Side-chain changes in a nanobody designed against an acyl carrier protein

The target is an acyl carrier protein from Verrucomicrobiaceae, or possibly one domain of it: MKVEARLKKIIVDQLGVTADKVVLTADLFKDLGADSLDAVELVMACEEEFNLSIRDEDAAKIRTVGDTLKTLIELGAR

The starting binder is a nanobody (VHH), numbered sequentially along its chain: QVQLVESGGGSVQAGGSLRLSCAASGNTDEISIMGWFRQGPGKEREGVASILDVFGATYYTDSVKGRFTISQDNAKNTIYLQMNSLKPEDTAMYFCAGGDLSGWELDDFEAFVYWGRGTQVTVSS

A model of the two together, with the target as the first chain:
């Protein structure tokens, strides 16, 4: 399953949103309803799924679904 | 491997329309972005439009915005290019292309590594 599809599934599962709301421009907090705990859990789910370590400074830059995808690709997600 | 097969090219008068199709087969899990390129006589190949598989986001070069529409049918692993209000300068060989995510955010057209054979579009004045 493609990286982007796996990310979309993680967001749907972790935030309890419908797949149609998970668009690249969607703000995780404002549009998808994440709070700070959700954000931490989302990062941890991504680290587990992609076998990556996401540094706090990289995680702090994430606002949108697209930001998340870009970060994962830059860290070598596959 | 991945195979890309274009269809739908032909000759039309200026102001006319054509719809191109591109069917992907093989290891299509390696394709996250698909798009259309064109090469006119004596010109370098240029990107026309692209679409991301999962998220459906689209990009168009300025000269075709409002006239061309890229779309996809994921059940058939097929993309389409609806070309309306065609102009003589749209005359070109049109190529379907596919790629992975390695460059999608940096440059929409540099990520493309799989290419079709092309289909000719000729627009008469």
């Amino acid at each position: 399953m493609k990286v982007e599809a796996r990310l979309k599934k993680i967001i749907v599962d972790q935030l309890g949103v419908t797949a149609d709301k998970v668009v690249l421009t969607a703000d995780l907090f404002k549009d998808l309803g994440a709070d700070s705990l959700d954000a931490v859990e989302l990062v941890m789910a991504c680290e587990e799924e992609f076998n990556l370590s996401i540094r706090d400074e990289d995680a702090a830059k994430i606002r949108t679904v697209g930001d998340t995808l870009k970060t994962l690709i830059e860290l070598g997600a596959r | 491997q991945v195979q890309l097969v274009e269809s739908g090219g032909g000759s039309v008068q200026a102001g006319g329309s054509l719809r191109l199709s591109c069917a992907a087969s093989g290891n299509t899990d390696e394709i996250s972005i698909m798009g259309w390129f064109r090469q006119g006589p004596g010109k370098e190949r240029e990107g026309v439009a692209s679409i991301l598989d999962v998220f459906g986001a689209t990009y168009y070069t300025d000269s075709v915005k409002g006239r061309f529409t890229i779309s996809q049918d994921n059940a058939k692993n097929t993309i389409y290019l609806q070309m309306n209000s065609l102009k003589p300068e749209d005359t070109a060989m049109y190529f379907c292309a596919g790629g992975d995510l390695s460059g999608w955010e940096l440059d929409d057209f540099e990520a493309f590594v799989y290419w079709g054979r092309g289909t000719q579009v000729t627009v008469s004045s």

All structures here, and the effect of each sequence change, are inferred from computation rather than measured.

Assume F55->E is introduced in the binder's CDR2 loop. Is binding predicted to drop relative to the reference, meaning the best design so far, here the starting one?

Prediction: Yes, it is predicted to drop. The ring of F55 lies against target E4, V23, L24, V65 and L69, a mostly hydrophobic patch. The glutamate variant cannot be placed reliably on the target. A likely reason is that it trades a broad nonpolar surface for a charge that is costly to bury, close to the target's negative E4.

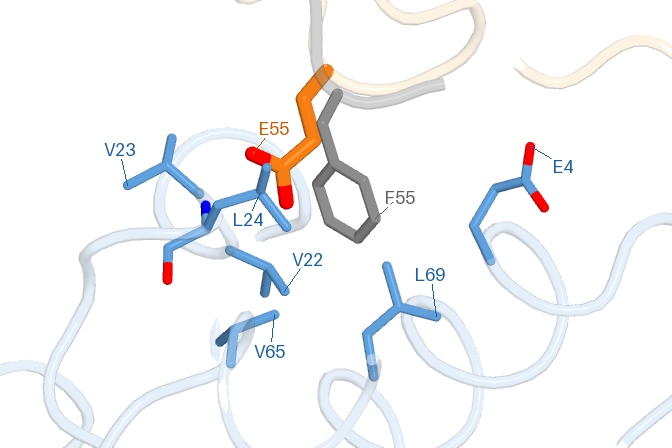
F55->E is shown with the variant laid onto the earlier design's pose, the old side chain in gray, the new one in orange, and target E4, V23, L24, V65 and L69 in blue. Here and below, any dashes link polar atoms that lie close in one sampled model; only those that persist from model to model count as bonds in the text.

Where does the F55->R variant, with a positive charge at that CDR2 position, land relative to the reference?

Prediction: Below it. Arginine could in principle pair with target E4, but no convincing complex emerges. Since both charges fare worse than phenylalanine, the patch around target L24 and V65 appears to prefer a nonpolar partner. F55 stays.

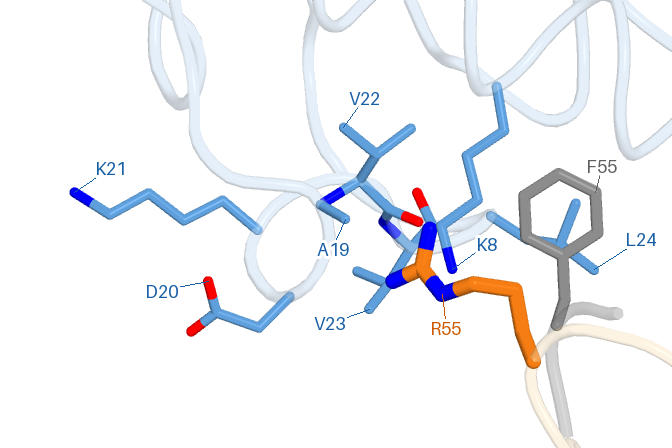
F55->R is overlaid on the earlier design's pose, near target K8, D20, V22, V23 and L24.

Would S32->R, in CDR1, hurt the binder's grip on the target?

Prediction: Yes, it is expected to weaken binding. Binder S32 makes a hydrogen bond to target E4, whereas the arginine variant has no dependable bound position. Opposite charge alone seems insufficient: a long side chain may not fit where a short hydroxyl already reaches its partner.

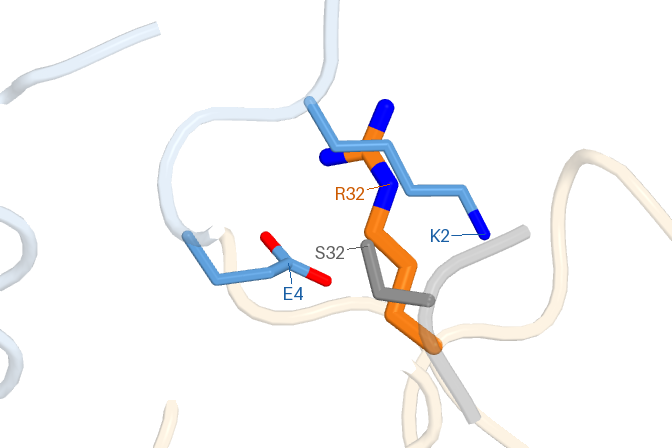
S32->R is shown beside target K2 and E4.

What is the binding consequence of E105->D in the binder's CDR3?

Prediction: Reduced binding is expected. Binder E105 only brushes target K70, and with aspartate the arrangement of the complex becomes uncertain. Aspartate keeps the charge but is one methylene shorter, so it may reach the lysine less easily. So faint a contact does not fully explain the loss.

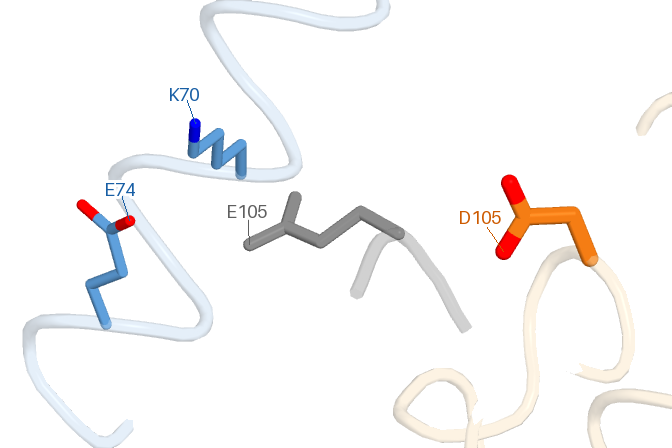
E105->D is laid onto the earlier design's pose, with target K70 and E74.

Assume W104->I is introduced in CDR3. Is binding to the target predicted to drop?

Prediction: Yes, a drop is predicted. Binder W104 rests on target L24, in a loop, and L69, in a helix. The isoleucine variant finds no clear place on the target. Isoleucine is also hydrophobic, which suggests that the breadth of the flat indole ring matters for spanning these leucines.

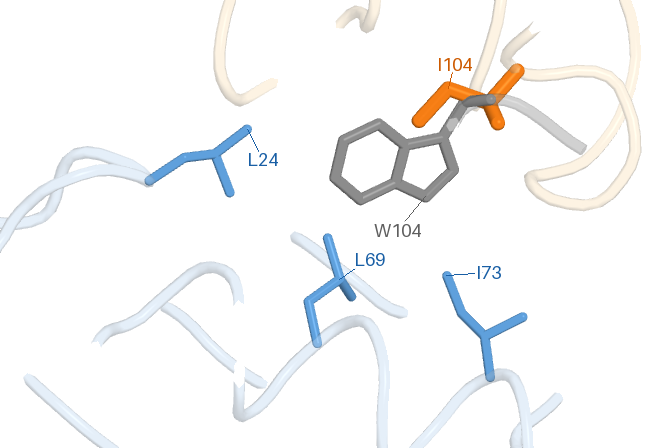
W104->I is shown with target L24, L69 and I73.

Where does the CDR3 variant L101->T land relative to the reference?

Prediction: Below it. Binder L101 sits against the target's helical residues E4 and I73, while the threonine variant is modelled too uncertainly for its contacts to be read. Threonine is shorter, more polar and branched nearer the backbone, so it probably cannot fill the same space.

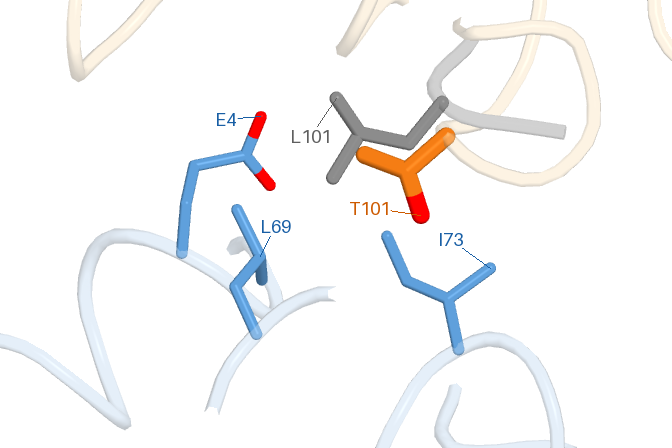
L101->T is shown among target E4, L69 and I73.

Would L101->Y, a larger side chain at the same position, hurt the binder's grip?

Prediction: Yes, weaker binding is predicted. Leucine's fit against target E4 and I73 again gives way to a poorly defined complex. With both a smaller residue and a bulky aromatic one falling short, the site seems to favor leucine's particular size and nonpolar shape.

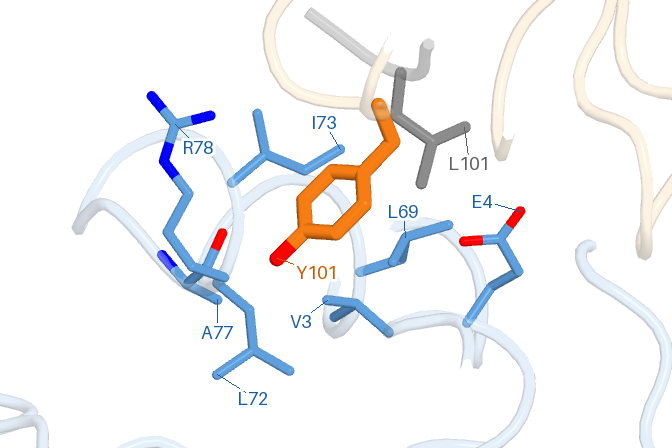
L101->Y is shown with target residues including E4, L69, L72 and I73.

What does A57->W, in CDR2, mean for binding to the target?

Prediction: Reduced binding in the model. Binder A57 just grazes target L24. Tryptophan offers much more hydrophobic surface, yet the variant has no trustworthy binding mode, perhaps because there is too little room for the ring. The starting design remains the reference.

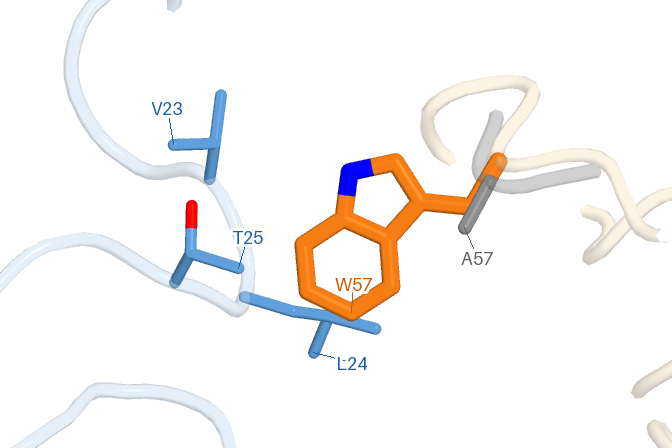
A57->W is superimposed on the earlier design's pose, next to target V23, L24 and T25.

Assume D53->E is introduced in CDR2. Is binding to the target predicted to drop?

Prediction: No, it is predicted to rise. Binder D53 forms a salt bridge with target K2, and E53 keeps it. Elsewhere, binder L101 gains contact with target L69, while binder W104 loses contact with target L24. The extra methylene may let the charge pair hold while the binder settles a little differently. E53 is carried forward in the new reference.

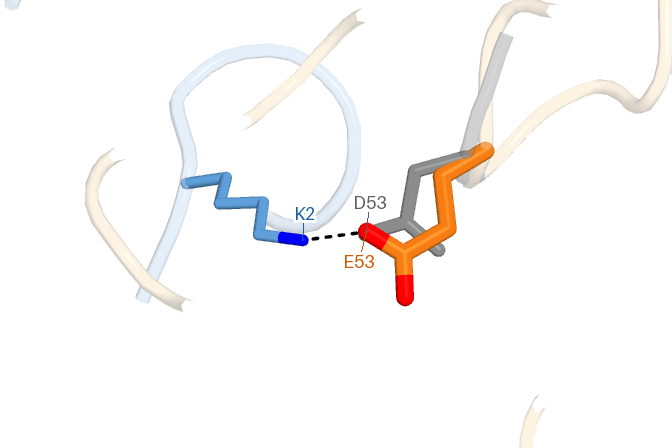
D53->E is shown with target K2.

Where does the G56->D variant, also in CDR2, land relative to this reference?

Prediction: Above it. Neither glycine nor aspartate makes a consistent contact with the target here. Binder W104 regains target L24 and loses a contact with target K70, and binder F55 comes away from target L69. Aspartate restricts the backbone more than glycine and might alter how the loop sits, but the contacts give no clear explanation. D56 joins E53 in the reference.

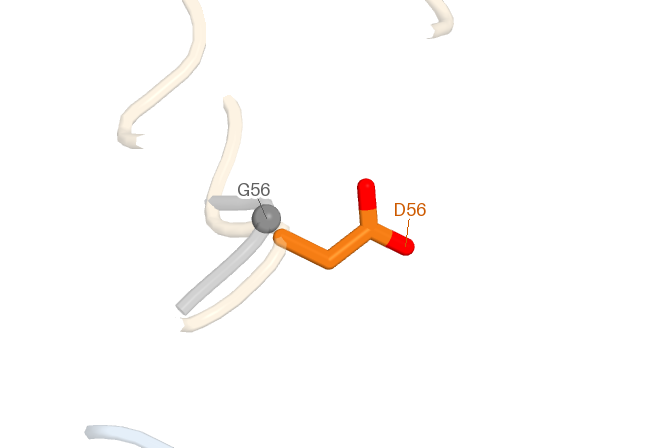
G56->D is shown with no target residue close enough to be drawn.

Would S32->F, in CDR1, hurt the binder's grip on the target?

Prediction: Yes, it is expected to weaken binding greatly. Phenylalanine cannot make serine's hydrogen bond to target E4, and the variant cannot be positioned with any assurance. A bulky nonpolar ring is probably a poor match for a spot beside the target's charged K2 and E4.

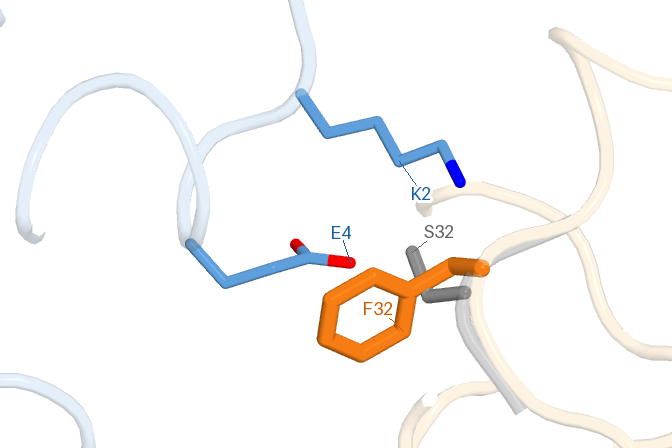
S32->F is laid onto the earlier design's pose, beside target K2 and E4.

What is the binding consequence of S32->K at that same position?

Prediction: Sharply reduced binding is expected. Lysine might have replaced the hydrogen bond to target E4 with a salt bridge, but no well-defined complex results. Arginine, phenylalanine and lysine are all much larger than serine and all lack its hydroxyl, so the position appears to need a small hydrogen-bonding residue. S32 is retained.

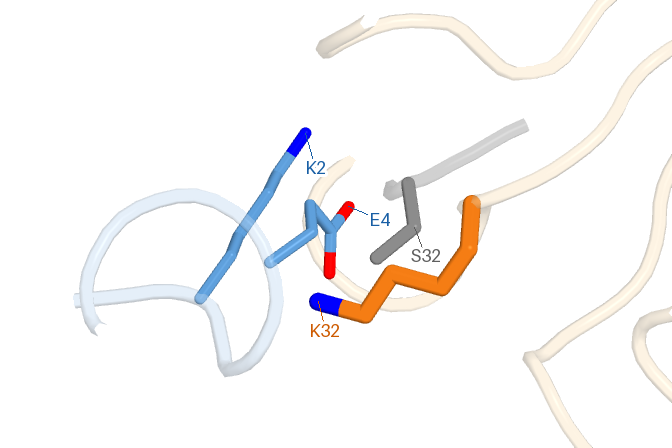
S32->K is shown next to target K2 and E4.

Assume D107->G is introduced in CDR3. Is binding to the target predicted to drop?

Prediction: No, a rise is predicted. Binder position 107 has no lasting contact with the target before or after, and the differences appear elsewhere. Binder L52 now leans on target L24, and binder E105 forms a salt bridge with target K70, though it also comes near the like-charged target E74. Glycine's flexibility, or the removal of a negative charge, may let CDR3 settle more favorably. The reference now carries E53, D56 and G107.

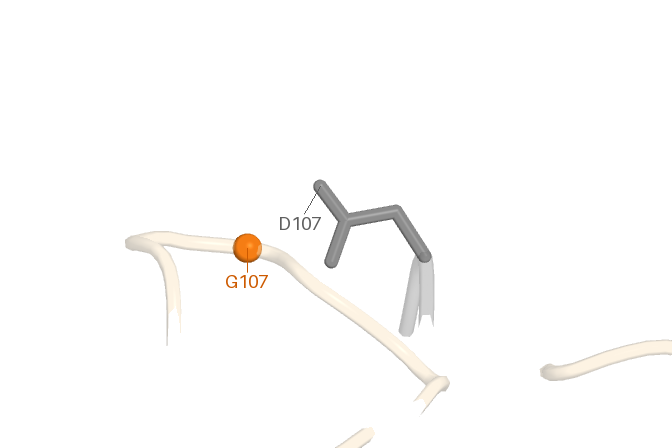
D107->G is shown with the old binder laid onto the new pose and no target residue near enough to draw.

Where does the CDR3 variant E105->W land relative to the reference?

Prediction: Below it. Tryptophan lies against target K70 and I73 and removes the like-charge pairing with target E74, while binder F55 gains contact with target V23. However, the salt bridge to K70 is gone, and the added packing apparently does not make up for it. Together with the aspartate trial, this suggests that both glutamate's charge and its reach count.

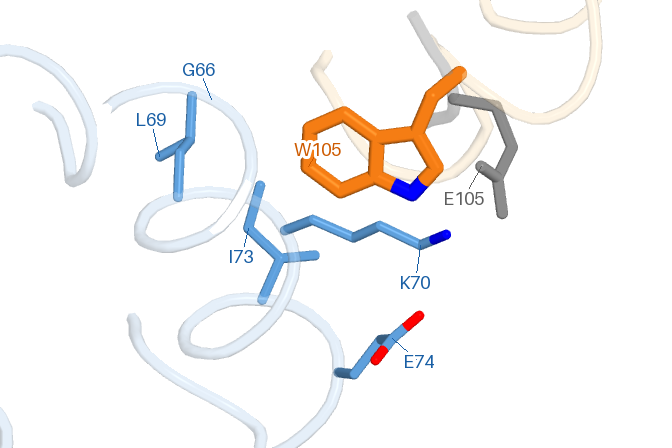
E105->W is shown with target G66, L69, K70, I73 and E74.

Would G103->L, in CDR3, hurt the binder's grip on the target?

Prediction: Yes, binding is computed to weaken. Binder G103 lightly touches target I73, but leucine makes no persistent target contact, and the neighboring binder W104 loses its hold on target L24. Glycine may permit a loop shape that positions the tryptophan. G103 stays.

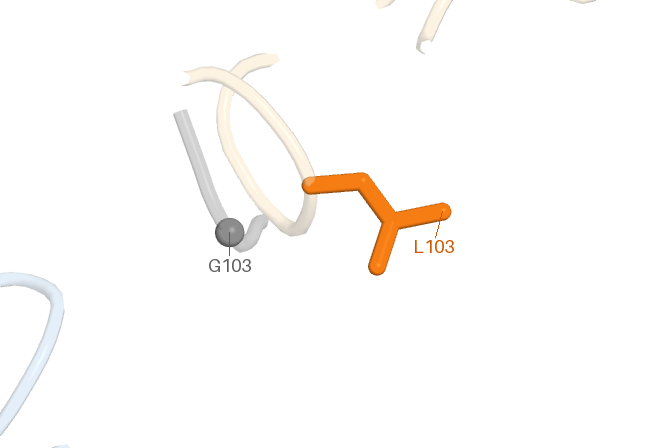
G103->L is shown without target residues, as none is close enough to be drawn.

What does A57->D, in CDR2, mean for binding to the target?

Prediction: Greatly reduced binding in the model. In the reference, binder A57 nestles against target L24. Aspartate contacts both V23 and L24 and makes a hydrogen bond to the L24 backbone, and binder E105 is no longer close to target E74. These changes look favorable and do not account for the result. One possibility is that stripping water from a carboxylate beside nonpolar residues costs more than the hydrogen bond returns. As in the tryptophan trial, small, neutral alanine does better.

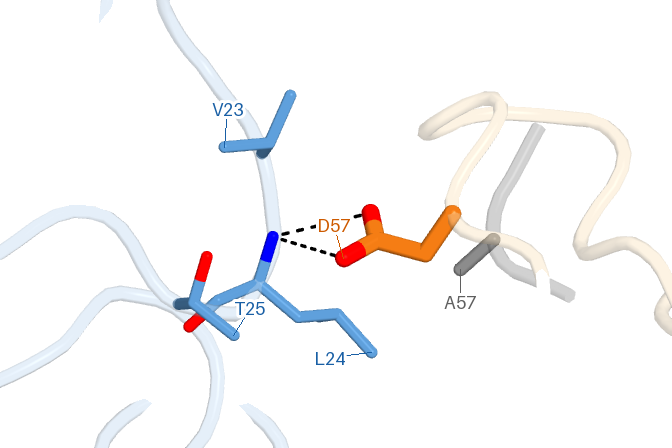
A57->D is shown against target V23, L24 and T25.

Assume D29->E is introduced in CDR1. Is binding to the target predicted to drop?

Prediction: No, it is predicted to stay about level. Either acid only skims target K2. The same lengthening helps at binder position 53, which forms a salt bridge with that lysine, but position 29 seems too peripheral for it to matter. The reference keeps D29.

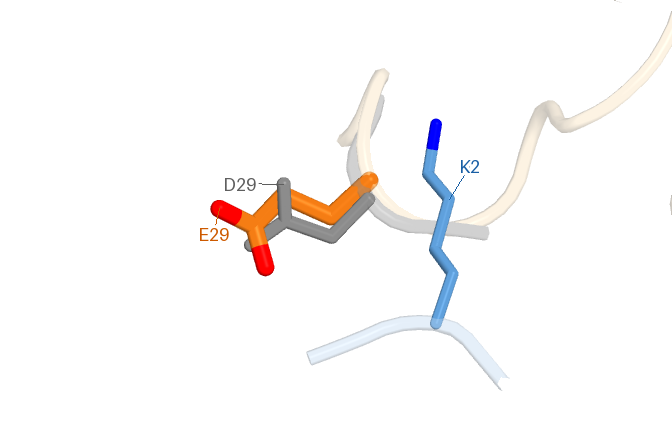
D29->E is shown near target K2.

Where does the CDR3 variant L101->W land relative to the reference?

Prediction: Far below it. Binder L101 fits against target E4, L69 and I73, whereas tryptophan meets K70 and I73. Binder W104 also loses target L69, and binder E105 loses its salt bridge to target K70 along with its proximity to E74. The large ring seems to disturb the neighboring CDR3 contacts, consistent with the preference for leucine over threonine and tyrosine. The substitution is not kept.

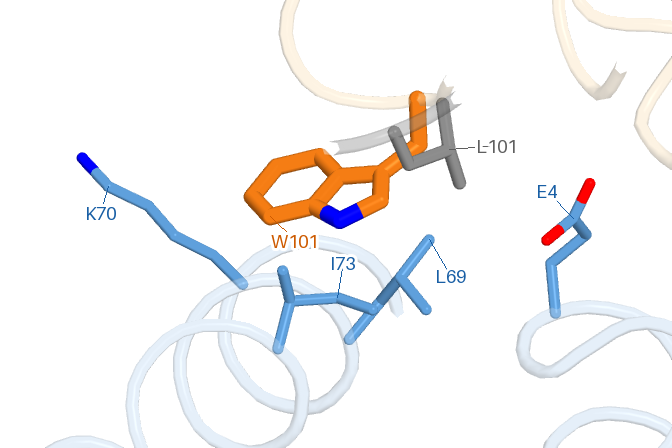
L101->W is shown among target E4, L69, K70 and I73.

The best design overall combines D53->E, G56->D and D107->G. Its predicted binding is far better than that of the starting design, although the modelled interface is only moderately certain.

Its sequence is: QVQLVESGGGSVQAGGSLRLSCAASGNTDEISIMGWFRQGPGKEREGVASILEVFDATYYTDSVKGRFTISQDNAKNTIYLQMNSLKPEDTAMYFCAGGDLSGWELGDFEAFVYWGRGTQVTVSS

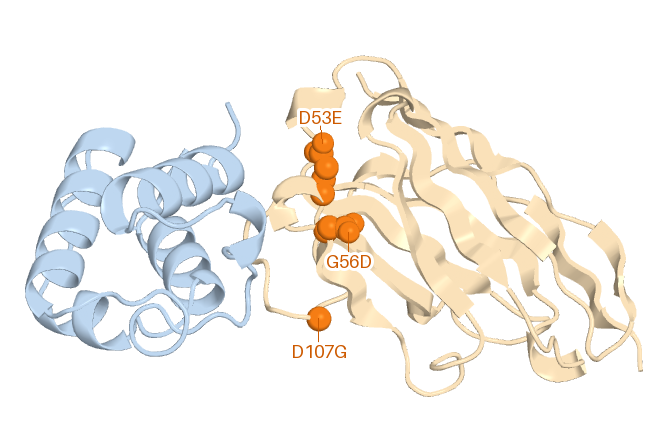
The whole final complex is shown with the target in pale blue, the binder in pale orange and the side chains that differ from the start as orange spheres.

What does this target want from a binder?

The predictions favor a hydrophobic center with closely matched shapes. Aromatic binder F55 lies against target E4, K8, V22, L24 and V65, the broad ring of W104 spans target L24 and L69, and medium-sized L101 fits target E4, L69 and I73. Binder L52 and the small A57 add to the cover of target L24, while binder V54 rests on target E4 and A5.

Around that center, they favor polar groups of suitable length: a small serine at binder position 32 to hydrogen-bond with target E4, and glutamates at 53 and 105 to pair with target K2 and K70. Backbone hydrogen bonds link binder I31 to target K2 and binder V54 to target K8. Binder D56 and G107 are favored without steady target contacts of their own, possibly through their effect on loop shape.

The predictions argue against a charge at binder position 55, large side chains at 32, tryptophan or aspartate at 57, and threonine or large aromatics at 101. They also disfavor leucine at 103, isoleucine at 104, and aspartate or tryptophan at 105. Added contacts do not by themselves mean better predicted binding, particularly when they put a charge against nonpolar surface or cost a salt bridge.